# Mutating a minibinder against 4a-hydroxytetrahydrobiopterin dehydratase

The starting design was a 64-residue minibinder that lay across a helix and an adjacent strand of its target, 4a-hydroxytetrahydrobiopterin dehydratase from unclassified Chloroflexota.

Target: MQENKNNIINLRNFVDTYLDWKVISPVDQKFLPFHEQLIREYEFSSDKHTYEFAYAVLVLAEKHNHHPTLIAEWHKVTLVWSTHSQKTITELDIEMAKLSDEIYQKIINREF

Starting binder: QRLLRALREAIAQGTPRARFRAFKDVIKLAAEHADELGLRGIRLIYDPNGKISVEPIDPEEAAQ

The binder's second helix, including Phe20, Lys24 and Ile27, covered the target's helical face from Tyr51 to Glu62. Beside it, binder strand residues Leu44 and Tyr46 paired through backbone hydrogen bonds with target Ala72 and Leu70. All structures and binding effects here were computed, not measured. Each step mutated the working design, meaning the best binder so far, and was compared with it.

## 1. K24L

Binder Lys24 lay against target Tyr55, Leu58 and Val59 and formed a salt bridge with Glu62. Computed binding went down. Leucine kept Tyr55 and Leu58 but lost the others, suggesting that lysine's reach and charge both mattered.

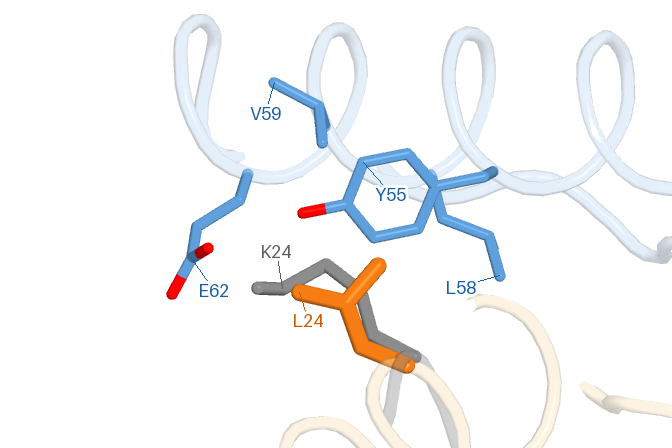
K24L beside target Tyr55, Leu58, Val59 and Glu62, with the old side chain gray, the new one orange and the target's residues blue. Throughout, dashed lines are the polar contacts of just the one model drawn; only those that persist from model to model count as bonds in the text.

## 2. R43E

On the binder's strand, Arg43 touched target Ile71 and made a salt bridge with Glu73. Reversing its charge gave a predicted loss. Glutamate still reached both residues, but was probably repelled by Glu73.

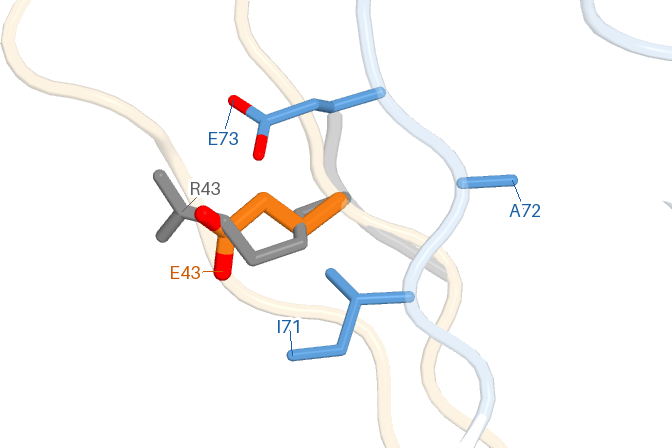
R43E with target Ile71, Ala72 and Glu73.

## 3. K28N/A31Q/R43F

In the binder's helix, Lys28 rested on target Tyr55, and Ala31 on target Tyr51 and Glu52; binder Arg43 paired with target Glu73. Computed binding fell sharply. The binder shifted, its Gln31 and Ala34 lost target Tyr51 and Asp47 respectively, and phenylalanine could not keep the salt bridge. No single mutation could be blamed.

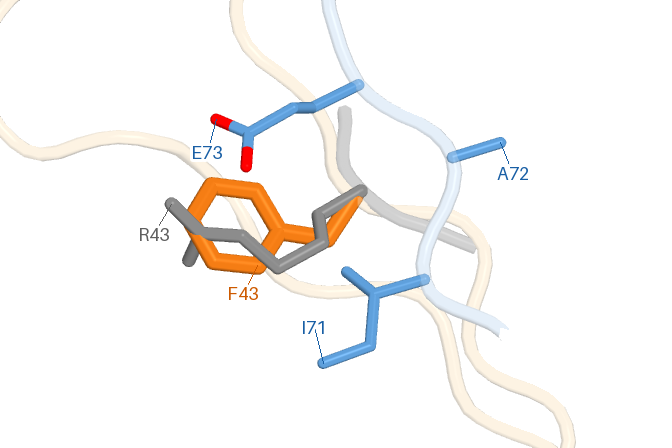
R43F with target Ile71, Ala72 and Glu73.

## 4. I27V

Binder Ile27 sat among target Tyr51, Ala54, Tyr55 and Leu58. Predicted binding was about the same, so isoleucine stayed. Valine reached the same residues, suggesting that the extra carbon was dispensable.

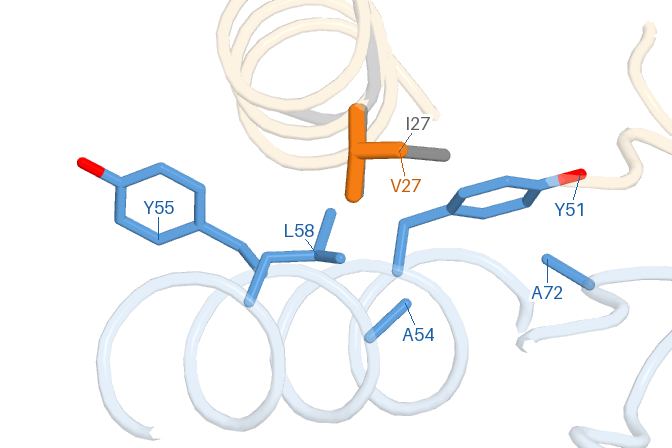
I27V among target Tyr51, Ala54, Tyr55 and Leu58.

## 5. K24F/I42H/I45V

Binder Lys24 bridged to target Glu62, while on the binder's strand Ile42 grazed target Ala72 and Glu73, and Ile45 met target Ile71. The predicted loss was large. The strand positions kept their partners, and phenylalanine covered target Tyr55, Leu58 and Val59 without the salt bridge. As in step 1, the missing charge was a plausible cause, though the strand mutations may have contributed.

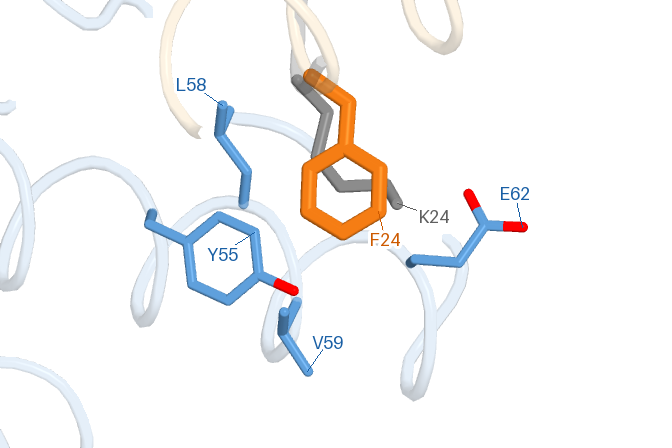
K24F beside target Tyr55, Leu58, Val59 and Glu62.

## 6. R43L

Leucine replaced binder Arg43, which had contacted target Ile71 and Glu73. Computed binding dropped. The shorter, neutral side chain touched only Glu73, probably a poor exchange for a charge pair.

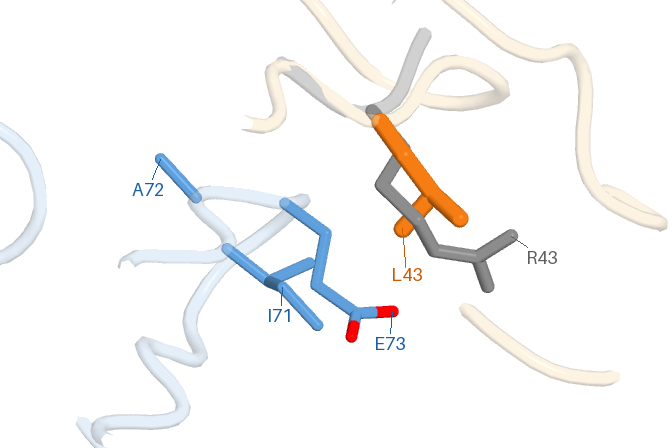
R43L with target Ile71, Ala72 and Glu73.

## 7. F20L/R40E/R43F

Binder Phe20 nestled against target Leu58, Glu62 and His67, binder loop residue Arg40 lay on target Trp74, and binder Arg43 paired with target Glu73. A large predicted loss followed. The binder could not be placed reliably, leaving no new contacts to interpret.

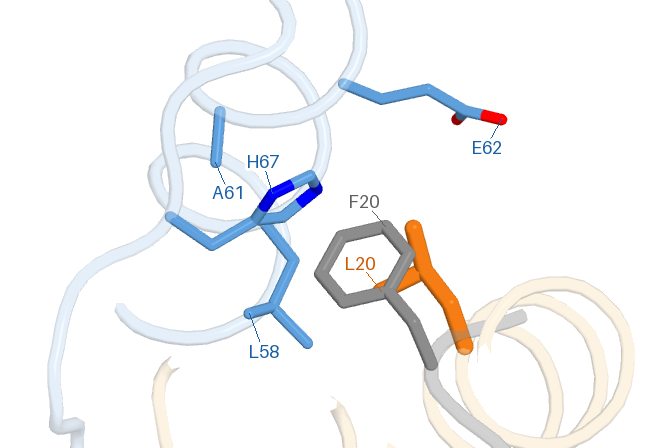
F20L with target Leu58, Ala61, Glu62 and His67.

## 8. R43G

This mutation removed the side chain of binder Arg43 from target Ile71 and Glu73. Computed binding went down. Glycine only brushed target Ala72 and Glu73; the lost charge likely mattered, and glycine also tends to destabilize strands.

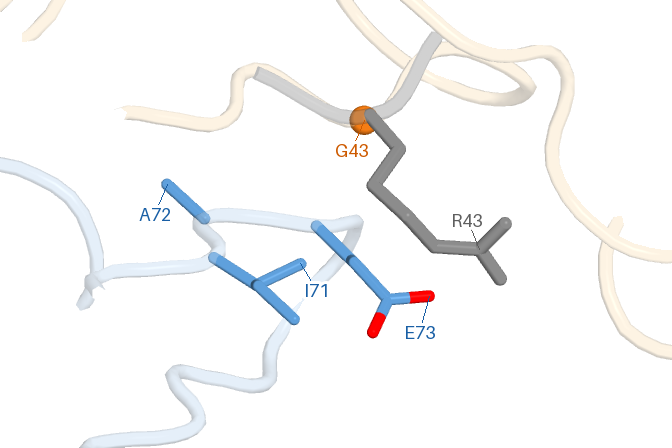
R43G with target Ile71, Ala72 and Glu73.

## 9. F20Y/A30L/D47G

Binder Phe20 touched target Leu58, Glu62 and His67, binder Ala30 met target Tyr51, and binder strand residue Asp47 skimmed target Pro68 and Thr69. Predicted binding held level, and the mutations were not kept. Tyrosine added a hydrogen bond to the backbone of target Leu58, and binder Phe23 and Leu39 gained contacts. Losses at binder Ala31 and Pro48 may have offset these.

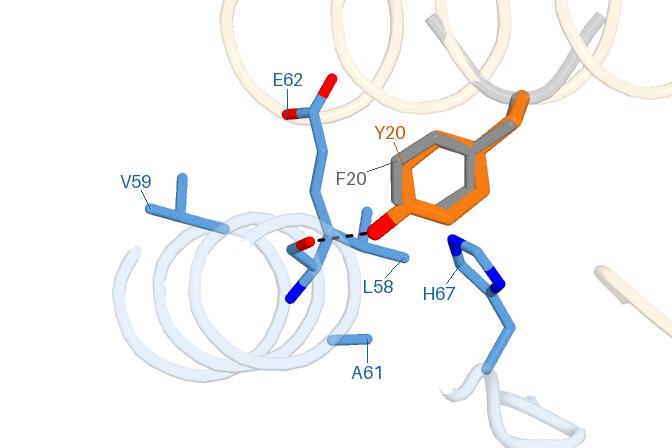
F20Y with target Leu58, Glu62 and His67.

## 10. I27F/A30M/L39W

Binder Ile27, Ala30 and loop residue Leu39 all leaned on target Tyr51. Enlarging them together produced a predicted loss. Binder Phe27 additionally reached target Ala72, but binder Trp39 only grazed target Tyr51 and Trp74. The combined bulk may have fitted poorly.

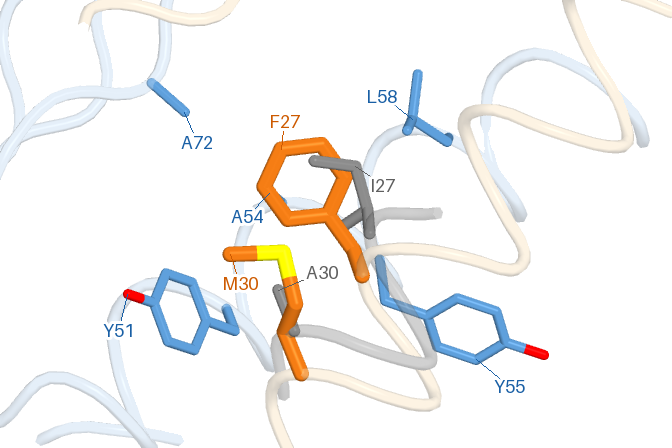
I27F and A30M with target Tyr51, Ala54, Tyr55, Leu58 and Ala72.

## 11. A30L/I42E/R43K

Binder Ala30 touched target Tyr51, while binder Ile42 brushed target Ala72 and Glu73 next to the Arg43 salt bridge. Computed binding hardly moved, and the working design stayed. Lysine contacted target Ile71 and Glu73 without a salt bridge. Its positive charge may have sufficed, or new contacts from binder Phe23 and Leu39 may have compensated.

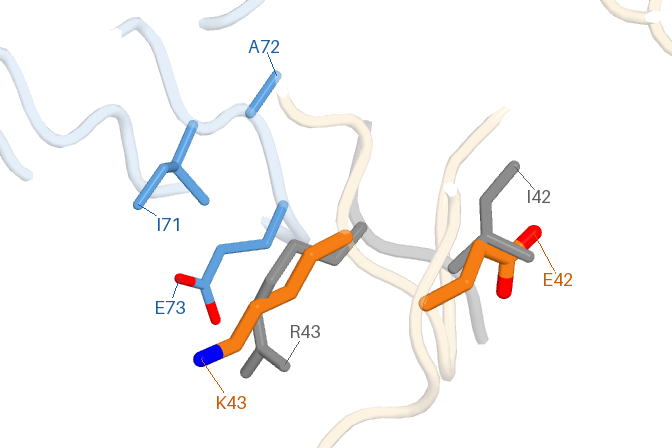
R43K and I42E with target Ile71, Ala72 and Glu73.

## 12. A31T

Binder Ala31 sat against target Tyr51 and Glu52. The prediction was essentially unchanged, so alanine remained. Threonine kept both contacts and added a hydrogen bond to the Tyr51 backbone, which perhaps only repaid the cost of taking its hydroxyl out of water.

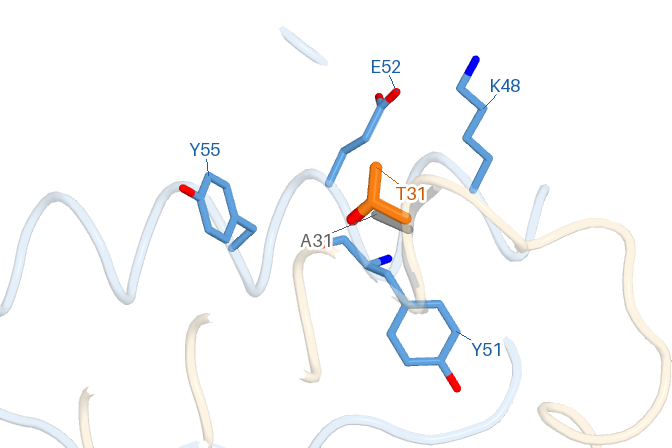
A31T with target Lys48, Tyr51, Glu52 and Tyr55.

## 13. Q1N

Gln1, at the binder's N terminus, had no lasting contact with the target. Computed binding went up, and Q1N entered the working design. Asparagine made no lasting contact either, so the interface did not explain the gain.

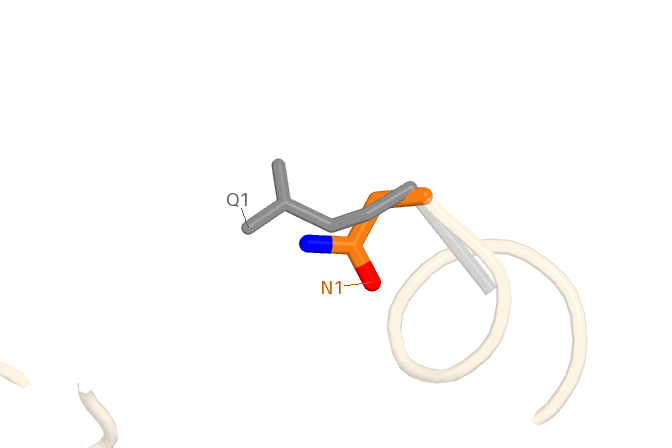
Q1N, with no target residue near enough to draw.

## 14. A31I/D47Q/I57N

Binder Ala31 met target Tyr51 and Glu52, binder Asp47 skimmed target Pro68 and Thr69, and binder loop residue Ile57 touched target Glu73. Predicted binding stayed about level, and the set was dropped. Isoleucine at 31 also reached target Lys48 and Tyr55, and binder Asn57 hydrogen-bonded to target Glu73, but the added contacts brought no net benefit.

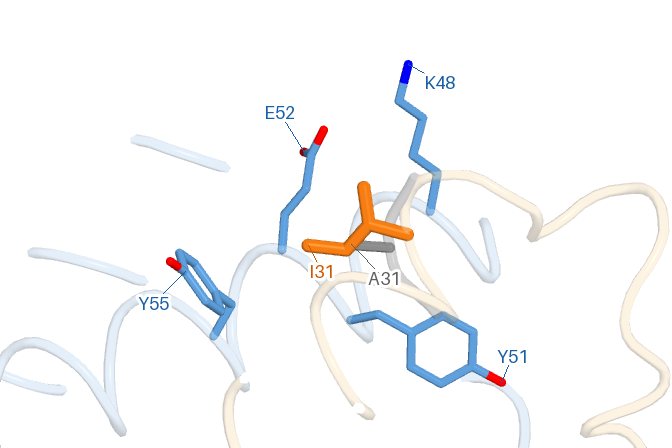
A31I with target Lys48, Tyr51, Glu52 and Tyr55.

## 15. A31L/G38S/A62L

Binder Ala31 touched target Tyr51 and Glu52, whereas the binder's Gly38, in a loop, and Ala62, in the third helix, had no consistent target partner. The result was a predicted gain, and all three mutations joined the working design.

Binder Leu31 kept alanine's partners, Ser38 brushed the target, and Leu62 stayed clear. Binder Ala34 traded target Asp47 for Tyr51, the backbone of binder Leu37 hydrogen-bonded to that tyrosine, and binder Leu39 reached target Ala72. A better-seated loop was a plausible reason, though no mutation was tested alone.

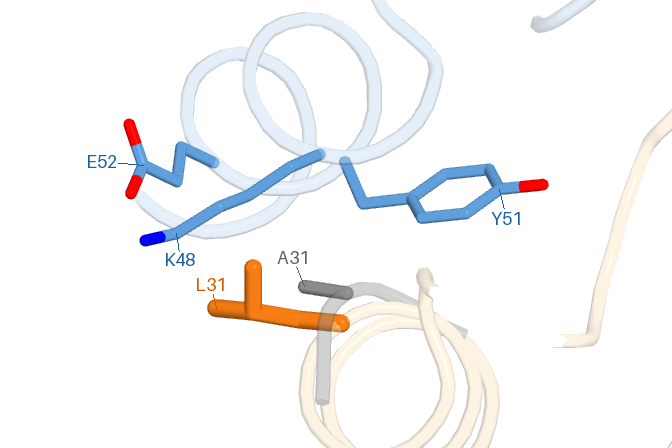
A31L with target Lys48, Tyr51 and Glu52.

## 16. D47H

Binder Asp47 lightly touched target Pro68 and Thr69. Computed binding was little changed, and aspartate stayed. Histidine grazed only Pro68, and binder Pro48 lost target His67, suggesting a tolerant edge of the interface.

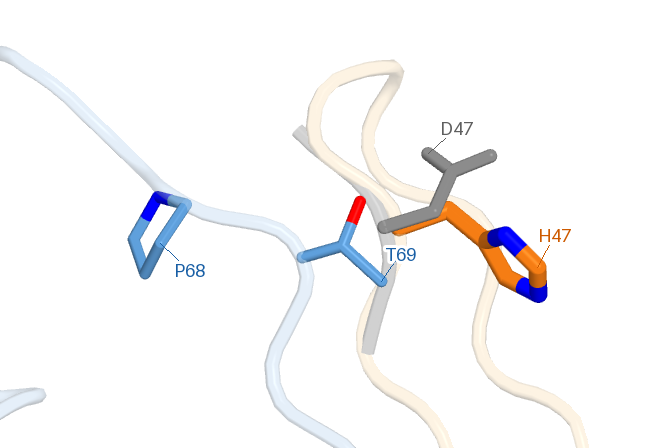
D47H with target Pro68 and Thr69.

## 17. G41P

Binder Gly41, in the loop before the strand, made no persistent target contact. Proline brought a predicted loss and was not kept. It made no such contact either, and binder Ser38 and Pro48 actually gained contacts, with target Asp47 and His84 respectively. These did not explain the loss; proline may have strained the loop.

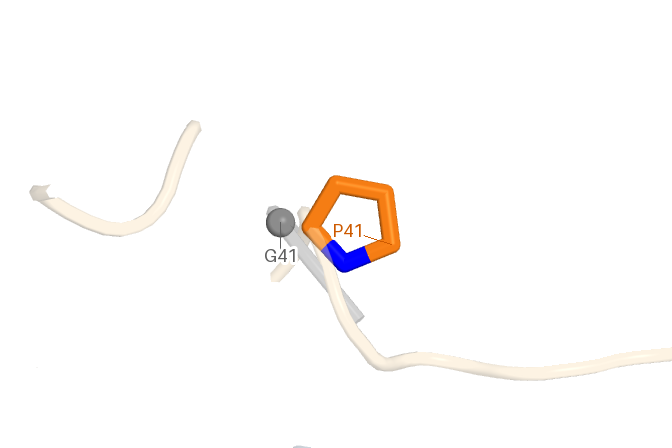
G41P, with no target residue near enough to draw.

## The resulting design

The best design came from step 15 and carried Q1N/A31L/G38S/A62L. Its predicted binding exceeded that of the start, and its interface was modelled with confidence.

Final binder: NRLLRALREAIAQGTPRARFRAFKDVIKLALEHADELSLRGIRLIYDPNGKISVEPIDPEELAQ

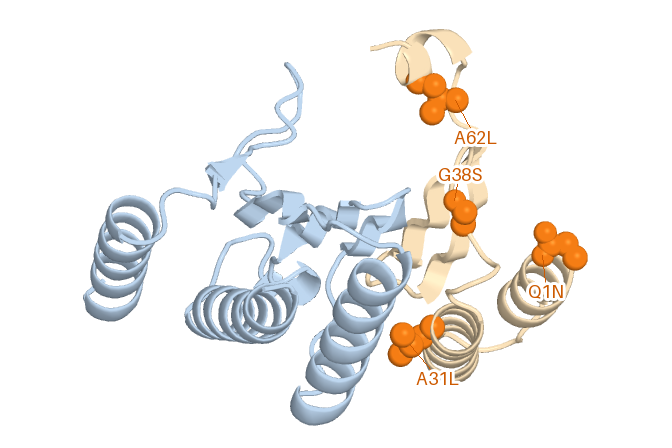
The final complex, with the target pale blue, the binder pale orange and side chains that differ from the start as orange spheres.

## What this target wants

The predictions favored a hydrophobic helical face, built from binder Phe20, Phe23, Ile27, Ala30 and Leu31, over target Tyr51, Tyr55 and Leu58. A medium aliphatic side chain suited binder position 27, and position 31 accepted several sizes. The best design also drew its loop against target Tyr51 and kept the backbone pairing of binder Leu44 and Tyr46 with the target's strand.

Positive side chains were favored at binder positions 24 and 43, opposite target Glu62 and Glu73: every variant that removed either charge lost computed binding. The predictions also argued against proline at binder position 41 and against enlarging positions 27, 30 and 39 together. Extra contacts or hydrogen bonds alone were no guarantee of a predicted gain.